# Minibinder replacements against GTP cyclohydrolase II

The target is GTP cyclohydrolase II from Peronosporaceae.

Target sequence: MTQLQKSKKTVADIAQATFKHVPVLDANAPGLTCLGDQVTTTFVAETALPTDGGMFRVRAYRSVGSLRESEPIAMITGDVRGKRNVPVRVHDQCFTSEVFGSLKCDCREQLDYAKAYTKQHGGVVIYMPQEGRGIGLANKIMAYSMQERGLDTVDANRVLGFKDDYRSYEPVPAILKDLGVQADCLW

Starting minibinder: MVKEFAAVIIKRDGRYSFILNYDLLNKKGKPLGPFLYISDSVPSEEEARQLMTRAAVEIERENQ

Computed backbone of the complex, before any changes:
Amino acid sequence: MTQLQKSKKTVADIAQATFKHVPVLDANAPGLTCLGDQVTTTFVAETALPTDGGMFRVRAYRSVGSLRESEPIAMITGDVRGKRNVPVRVHDQCFTSEVFGSLKCDCREQLDYAKAYTKQHGGVVIYMPQEGRGIGLANKIMAYSMQERGLDTVDANRVLGFKDDYRSYEPVPAILKDLGVQADCLW
Amino acid sequence: MVKEFAAVIIKRDGRYSFILNYDLLNKKGKPLGPFLYISDSVPSEEEARQLMTRAAVEIERENQ
């Protein structure tokens, strides 16, 4: 086997090789479903919020659809309107980790990193109030109780009559459009 | 550290943008969940691919 000369490969060389097969999706193709078609998302208010990680712009939204109402939040650092290459983190609420300090997941660490990352580079954290994969905090606690009796997460949700995942990201394209970030279709 | 990239190029109205989906790892190698990196649009697919590659390199360098 003849070896290719790989010892001099840069990160750029690896990334480019990986991306040669990236699909191209036509946003206007017939039959393509745009995320957000089933909800109306309205800007409510913005504030400059001092935090222990610095100052963030915090924009609140109200999103209303036939099956779901929510109040997603954008935490914004830097000037993102019209900028090339805007980092975006879509973060699902995890009250037990973020507020109670639960050790059952890393959601608070993930949020803290996202806030620090966007602070360093500019960008947006979109906080989605979708506790428990969309089933809510009380039902999440009930599922934990069932797990203590030996059911796994899928079995606990099945016993409780829930699907595996009720999360919806339909407000995200409208929020990004409001911020001047071009992502009004496809996720 | 960056664990992996997934990517898509979006064509809209004769212009092209890209989205990178990538995971960051903390200093202990623990995944911190995914980020999206969303580009502005450009006039050609080739330019979008070039910018996508530059963005991926930049992200990896900034997260070493």
């Amino acid at each position: 086997m003849t070896q290719l000369q790989k010892s001099k490969k840069t990160v750029a060389d690896i990334a480019q090789a990986t991306f040669k097969h990236v699909p191209v999706l036509d946003a206007n193709a017939p039959g393509l479903t745009c995320l957000g078609d089933q909800v109306t998302t309205t800007f409510v208010a913005e504030t400059a919020l001092p935090t222990d990680g610095g100052m963030f712009r915090v924009r609140a939204y109200r999103s209303v659809g036939s099956l779901r109402e929510s109040e997603p939040i954008a935490m914004i650092t830097g000037d993102v309107r019209g900028k090339r290459n805007v980092p975006v983190r879509v973060h699902d609420q995890c009250f037990t980790s973020e507020v109670f300090g639960s050790l059952k997941c890393d959601c608070r660490e993930q949020l803290d990193y996202a806030k620090a990352y966007t602070k360093q580079h500019g960008g947006v954290v979109i906080y989605m109030p979708q506790e428990g994969r969309g089933i809510g905090l009380a039902n999440k606690i009930m599922a934990y109780s069932m797990q203590e009796r030996g059911l796994d997460t899928v079995d606990a949700n099945r016993v409780l009559g829930f699907k595996d995942d009720y999360r919806s990201y339909e407000p995200v394209p409208a929020i990004l459009k409001d911020l001047g970030v071009q992502a009004d279709c496809l996720w | 550290m960056v664990k992996e990239f997934a990517a898509v190029i979006i064509k809209r109205d004769g212009r092209y943008s890209f989205i990178l989906n990538y995971d960051l790892l903390n200093k202990k190698g623990k995944p911190l969940g995914p980020f999206l990196y969303i580009s502005d649009s450009v006039p050609s697919e080739e330019e979008a691919r070039q910018l996508m590659t530059r963005a991926a390199v930049e992200i990896e360098r900034e997260n070493q």

All structures here are predicted, and every binding outcome is computed from them rather than measured.

## F5L/V8E

Q: What does F5L/V8E, in the binder's first strand, do to the starting design?

A: Predicted affinity barely moves. L5 rests on target F19 and E8 on target L25, but the start has no reliable pose for comparison. The start remains the baseline, the best design so far.

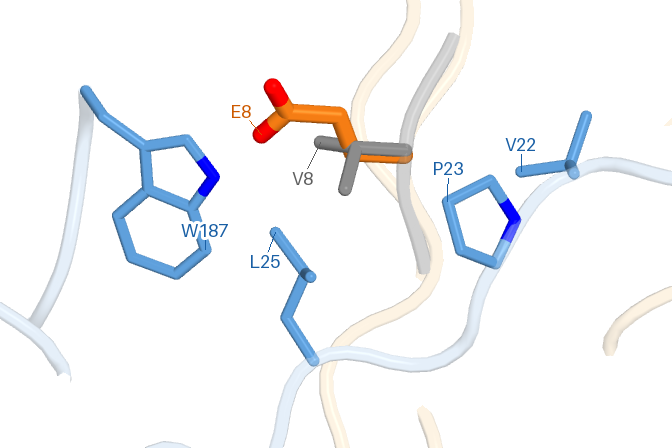
V8E near target V22, P23, L25 and W187, with the old side chain gray, the new one orange and target residues blue. These views use one predicted model apiece and draw its polar contacts as dashes; only those that persist from model to model count as bonds in the text.

## P34S/I38F

Q: How does P34S/I38F fare in the third strand?

A: It scores above the start and becomes the baseline. S34 makes a backbone hydrogen bond to target R89, while F38 settles against target V88, L176, A183, C185 and L186. Removing proline frees a backbone NH, and an aromatic ring suits that nonpolar pocket, so either replacement could be responsible.

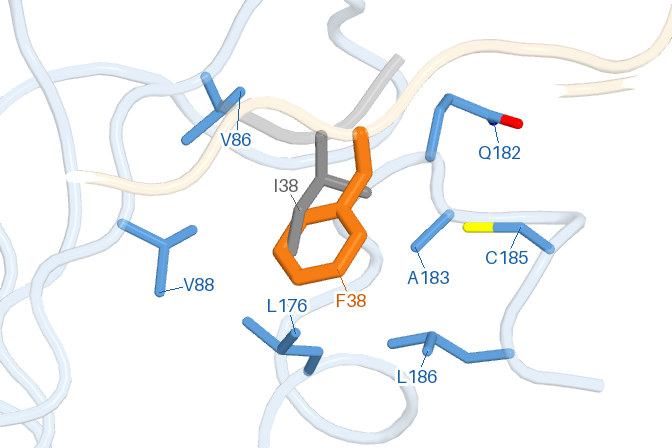
I38F among target V88, L176, A183, C185 and L186.

## Y16L/S41N

Q: What follows from Y16L in the second strand with S41N in a loop?

A: Computed binding goes down sharply, and no dependable pose remains. Binder Y16 only grazes target V24 in the baseline, whereas S41 hydrogen-bonds to target D184 through both backbone and side chain. Asparagine may fit that spot poorly, although losing Y16 could also disturb the binder's fold.

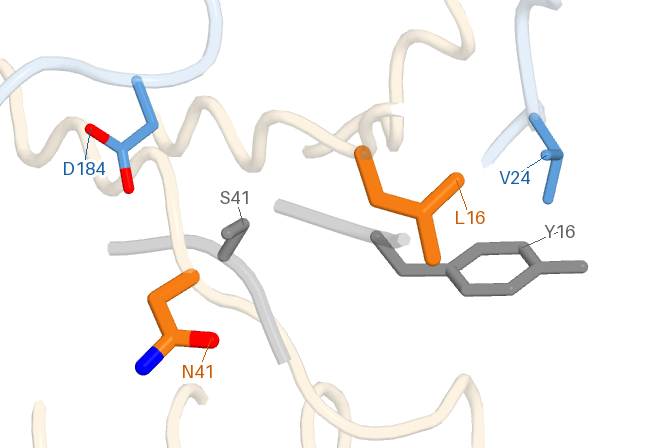
S41N and Y16L on the baseline's pose, with target D184 and V24.

## Y22K/E58G

Q: Does Y22K in the second strand, with E58G in the helix, change anything?

A: The candidate scores level with the baseline and is not kept. Binder Y22 hydrogen-bonds to target Y117, while K22 finds no lasting partner. Position 58 skims target N85 either way. Other contacts shift, perhaps in compensation: binder R12 loses its bond to the backbone of target C185 but gains a salt bridge with target D37.

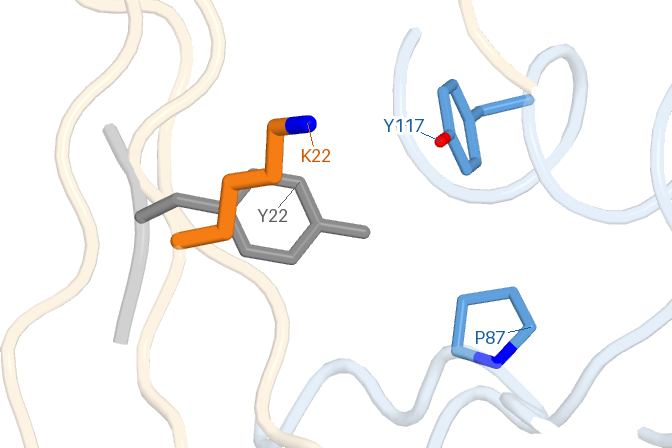
Y22K with target P87 and Y117.

## A7M/D13S

Q: What about A7M in the first strand and D13S in the following loop?

A: The pair is predicted to impair binding severely, leaving the pose uncertain. In the baseline, binder A7 fits against target F19 and V22, and D13 hydrogen-bonds to target N28. Methionine may crowd a space suited to a methyl group, or serine may be too short to replace aspartate.

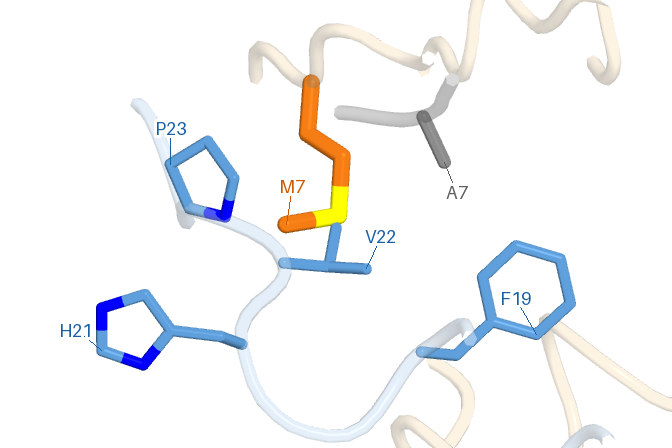
A7M on the baseline's pose, near target F19, H21, V22 and P23.

## D40L/M52E

Q: What happens when D40L removes a loop charge and M52E adds one to the helix?

A: Predicted affinity decreases steeply, and the binder cannot be placed reliably. Binder D40 forms a salt bridge with target R84, despite lying near the like charge of target D184, and M52 covers target F19 and V22. Leucine cannot form that bridge, and glutamate would bring charge onto a nonpolar patch. Either might explain the drop.

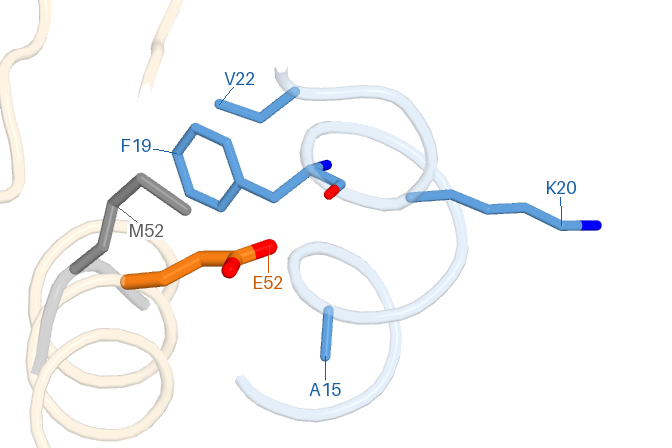
M52E on the baseline's pose, near target A15, F19, K20 and V22.

## F38K/E60W

Q: Where does F38K in the third strand, with E60W in the helix, leave the design?

A: Far below the baseline, without a trustworthy pose. Binder E60 has only glancing contact with target K9 and I14, but F38 occupies the pocket around target V88 and L176. Burying lysine's charge there is a plausible cost, though the bulky tryptophan may contribute.

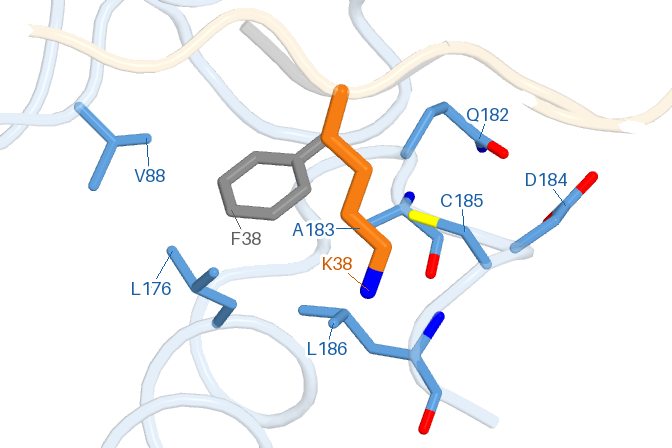
F38K on the baseline's pose, among target V88, L176, A183, C185 and L186.

## L36P/F38P

Q: How does the third strand respond to the prolines of L36P/F38P?

A: Computed binding falls a long way, and no convincing pose emerges. In the baseline, binder L36 pairs backbone to backbone with target V88, and F38 fills the neighboring pocket. Proline has no amide hydrogen and restricts the backbone, but this candidate cannot show which position objects.

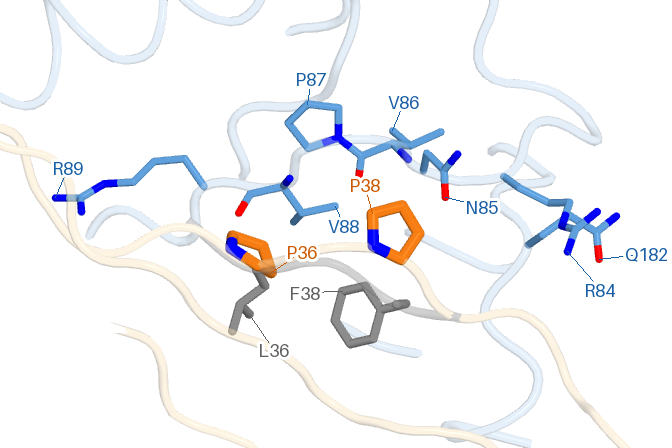
F38P and L36P on the baseline's pose, near target V86, P87, V88 and R89.

## L36P

Q: And L36P by itself?

A: It too is expected to reduce affinity greatly. The pose becomes unreliable even with binder F38 intact, so L36P is enough to cause such a drop. The likely reason is that proline disrupts the backbone pairing with target V88.

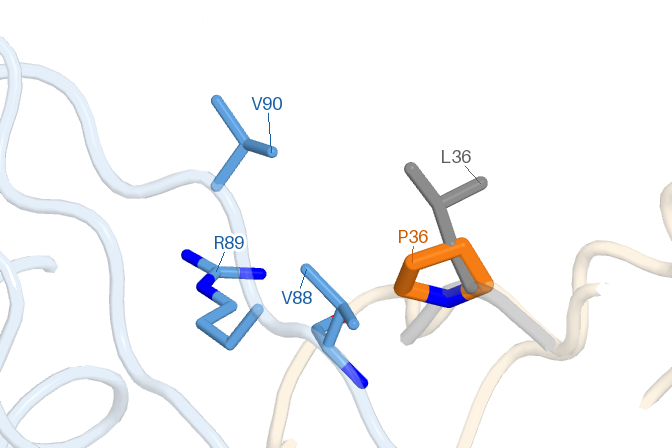
L36P on the baseline's pose, beside target V88, R89 and V90.

## Y37M

Q: What does Y37M do, one position along the same strand?

A: Predicted affinity increases greatly, making this the new baseline. Binder Y37 touches and hydrogen-bonds to target N85. M37 gives up the bond but lies against both N85 and P87 of the target. Binder S39 also gains backbone pairing with target D184, and binder Y22 and R49 pack against target Y117 and V22, respectively. The flexible methionine may let the whole strand seat better.

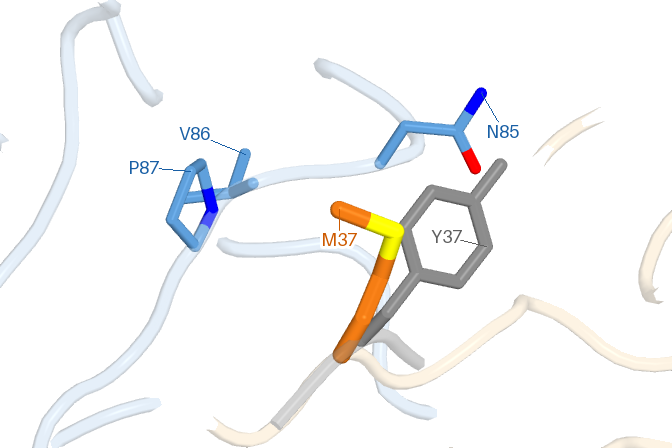
Y37M beside target N85, V86 and P87.

## I10P/M37L

Q: What comes of I10P in the first strand together with M37L in the third?

A: The candidate scores far below the baseline and has no well-defined pose. Binder I10 ordinarily contacts target L25 and C185, and proline could distort its strand. Branched leucine might also fit target N85 and P87 less well than methionine, but the effects cannot be separated.

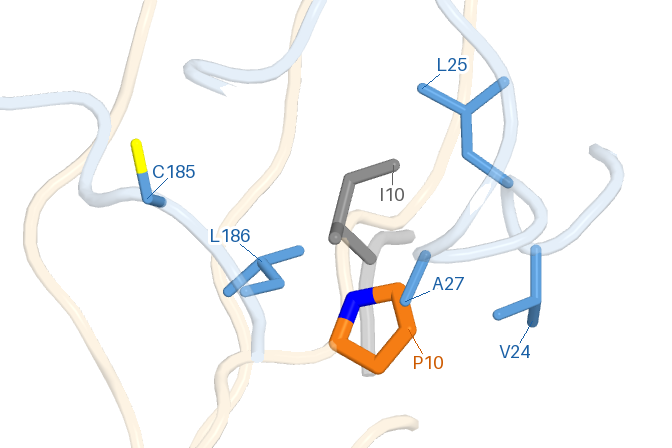
I10P near target V24, L25, A27, C185 and L186.

## A55L

Q: Does the larger side chain of A55L matter in the helix?

A: Computed binding is essentially unchanged, so alanine stays. L55 packs against target N85, which A55 only brushes. Meanwhile, binder R12 loses its bond to the backbone of target W187, and binder I9 gains contact with target V22. The contacts seem to be redistributed without net benefit.

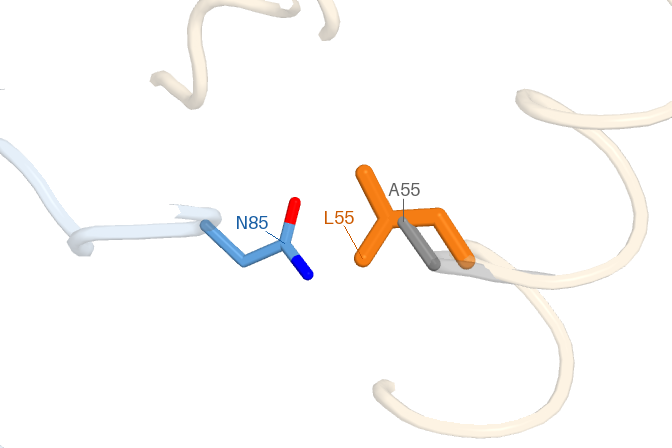
A55L beside target N85.

## V8M/T53V

Q: How does V8M in the first strand combine with T53V in the helix?

A: Predicted affinity holds steady, and neither replacement is kept. Binder V8 touches target V11, P23 and L25, of which M8 retains only L25. V53 makes fuller contact with target F19 than threonine does. These modest changes in nonpolar packing may offset each other.

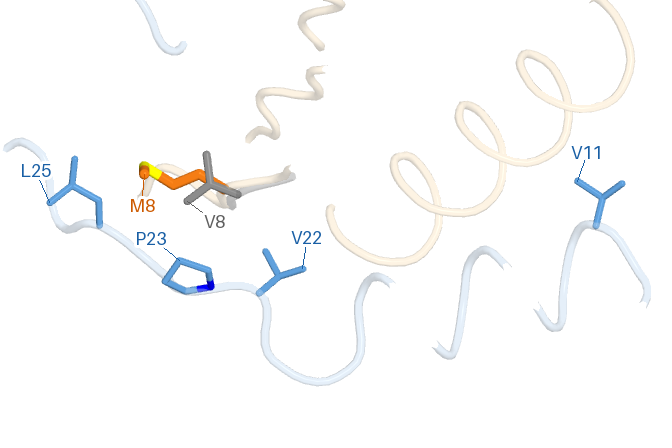
V8M near target V11, V22, P23 and L25.

## K11Y/A55S

Q: What is the effect of K11Y in the first strand and A55S in the helix?

A: Together they are predicted to impair binding. Y11 keeps lysine's backbone bonds to target L25 and A27 and its contact with target D26, while S55 adds a hydrogen bond to target N85. However, binder M37 leaves target P87, and binder S39 no longer pairs with target D184. Those losses, or removing a positive charge beside D26, may outweigh the new bond.

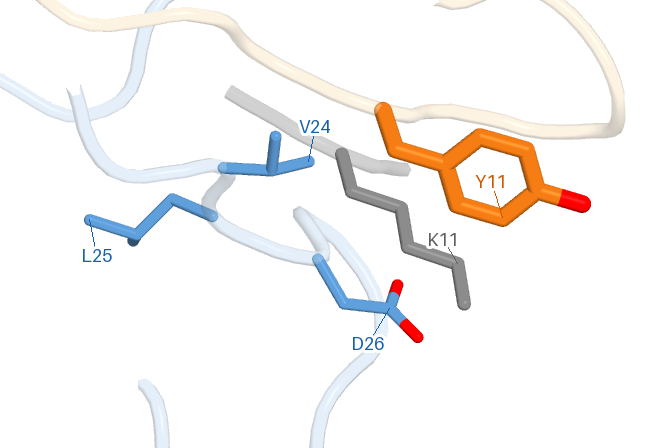
K11Y beside target V24, L25 and D26.

## F5W/F38P

Q: What happens with F5W in the first strand and F38P in the third?

A: The candidate scores about the same as the baseline, which stays. P38 still touches target V88 and A183 but loses the ring's reach to L176, C185 and L186. W5 packs against target F19, where F5 only skims target A15, and may compensate. In this setting, which includes M37, an aromatic residue at binder position 38 is not indispensable.

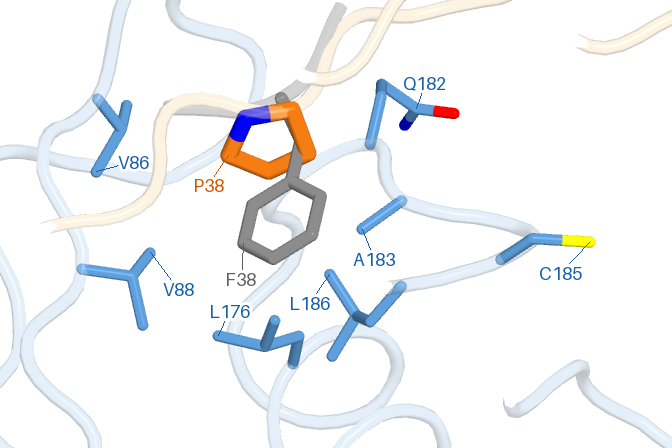
F38P among target V88, L176, A183, C185 and L186.

## D40E/S44T

Q: Do the conservative loop replacements D40E/S44T make a difference?

A: They are expected to enhance affinity, and both join the baseline. Like aspartate, E40 forms a salt bridge with target R84 and touches target Q182. Position 44 has no persistent target contact before or after. Binder S41 gains packing against target D184 and binder S17 loses it against target C185, but the contacts do not clearly explain the gain.

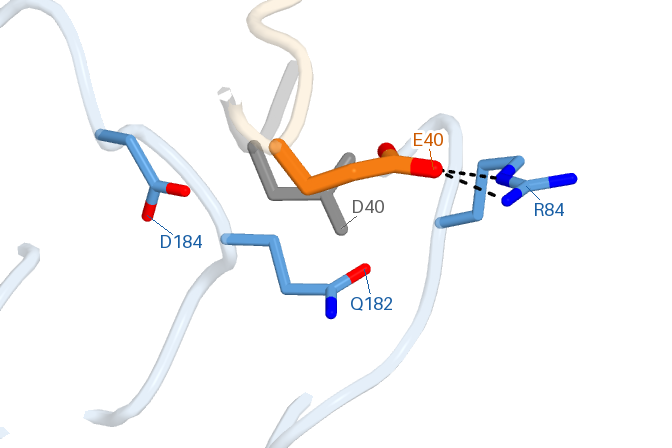
D40E near target R84, Q182 and D184.

## I10R

Q: How does the first strand take the charge of I10R?

A: Computed binding goes down, so isoleucine stays. R10 hydrogen-bonds to the backbone of target C185 but gives up isoleucine's packing on target L25 and C185. Binder R12 also loses its bonds to the backbone of target C185 and W187. The new arginine appears to displace its neighbor while sacrificing nonpolar contact.

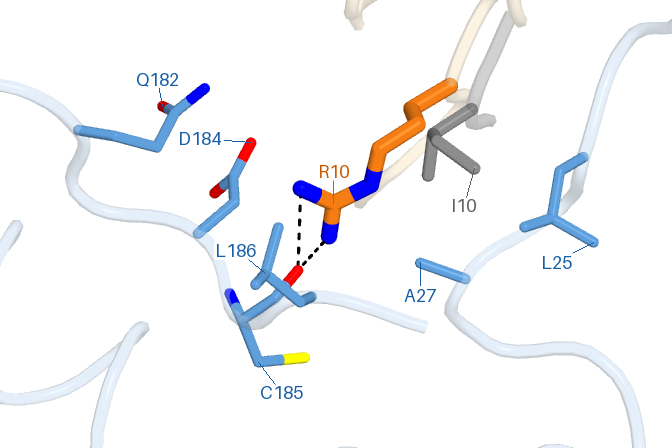
I10R near target L25, A27, D184, C185 and L186.

## P31D/L51E

Q: What do the acids of P31D, in a loop, and L51E, in the helix, bring?

A: Predicted affinity decreases, and the baseline stands. D31 makes a backbone hydrogen bond to target Q110 and E51 a salt bridge with target R84, partners that the original residues hardly reach. Yet binder R12, M37 and S41 lose interactions with target W187, P87 and D184, respectively. The added polar contacts may come at the expense of the existing fit.

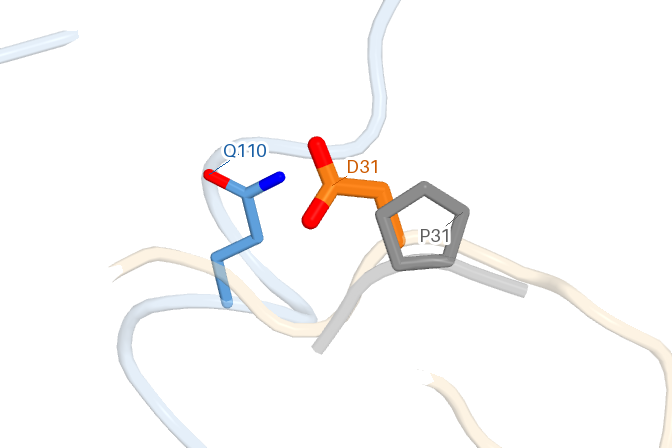
P31D beside target Q110.

## The design with P34S/Y37M/I38F/D40E/S44T

The best design carries these five replacements. It scores far above the start, and its interface is predicted with confidence.

Final minibinder: MVKEFAAVIIKRDGRYSFILNYDLLNKKGKPLGSFLMFSESVPTEEEARQLMTRAAVEIERENQ

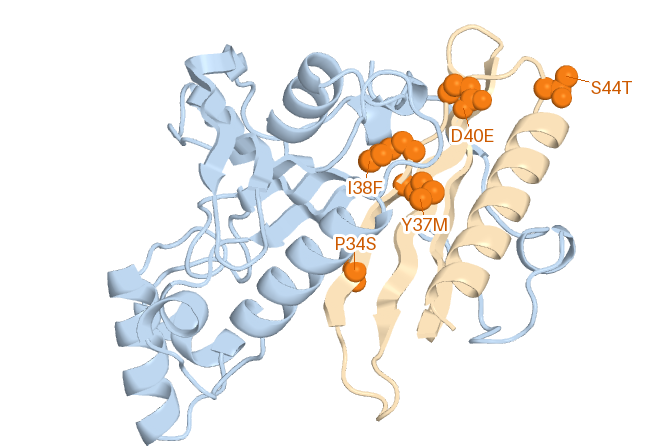
The final complex, with the target pale blue, the binder pale orange and side chains that differ from the start as orange spheres.

## What this target wants from a binder

The predictions favor backbone pairing along two binder segments. I9 and K11 pair with target P23, L25 and A27, while L36 and S39 pair with target V88 and D184. Proline is best avoided at binder position 36 and is suspect at 10, although it can be accommodated at 38.

The favored side chains along these strands are largely nonpolar. Binder position 37 prefers methionine to tyrosine against target N85 and P87, and position 10 prefers isoleucine to arginine against target L25 and C185. Binder F38 suits the pocket of target V88, L176, A183 and L186, though its contribution is never isolated. A small A7 and a nonpolar M52 on the binder cover target F19 and V22, and binder Y22, L24 and F35 meet the surface around target Y113 and Y117.

The modelled polar anchors are an acid at binder position 40 for target R84, a serine at 41 for target D184, and an arginine at 12 for the backbone of target C185 and W187. Paired replacements suggest caution with charge at binder positions 38 and 52 and with larger residues at 7 and 41. Extra hydrogen bonds or salt bridges bring no predicted benefit in the candidates where they displace these established contacts.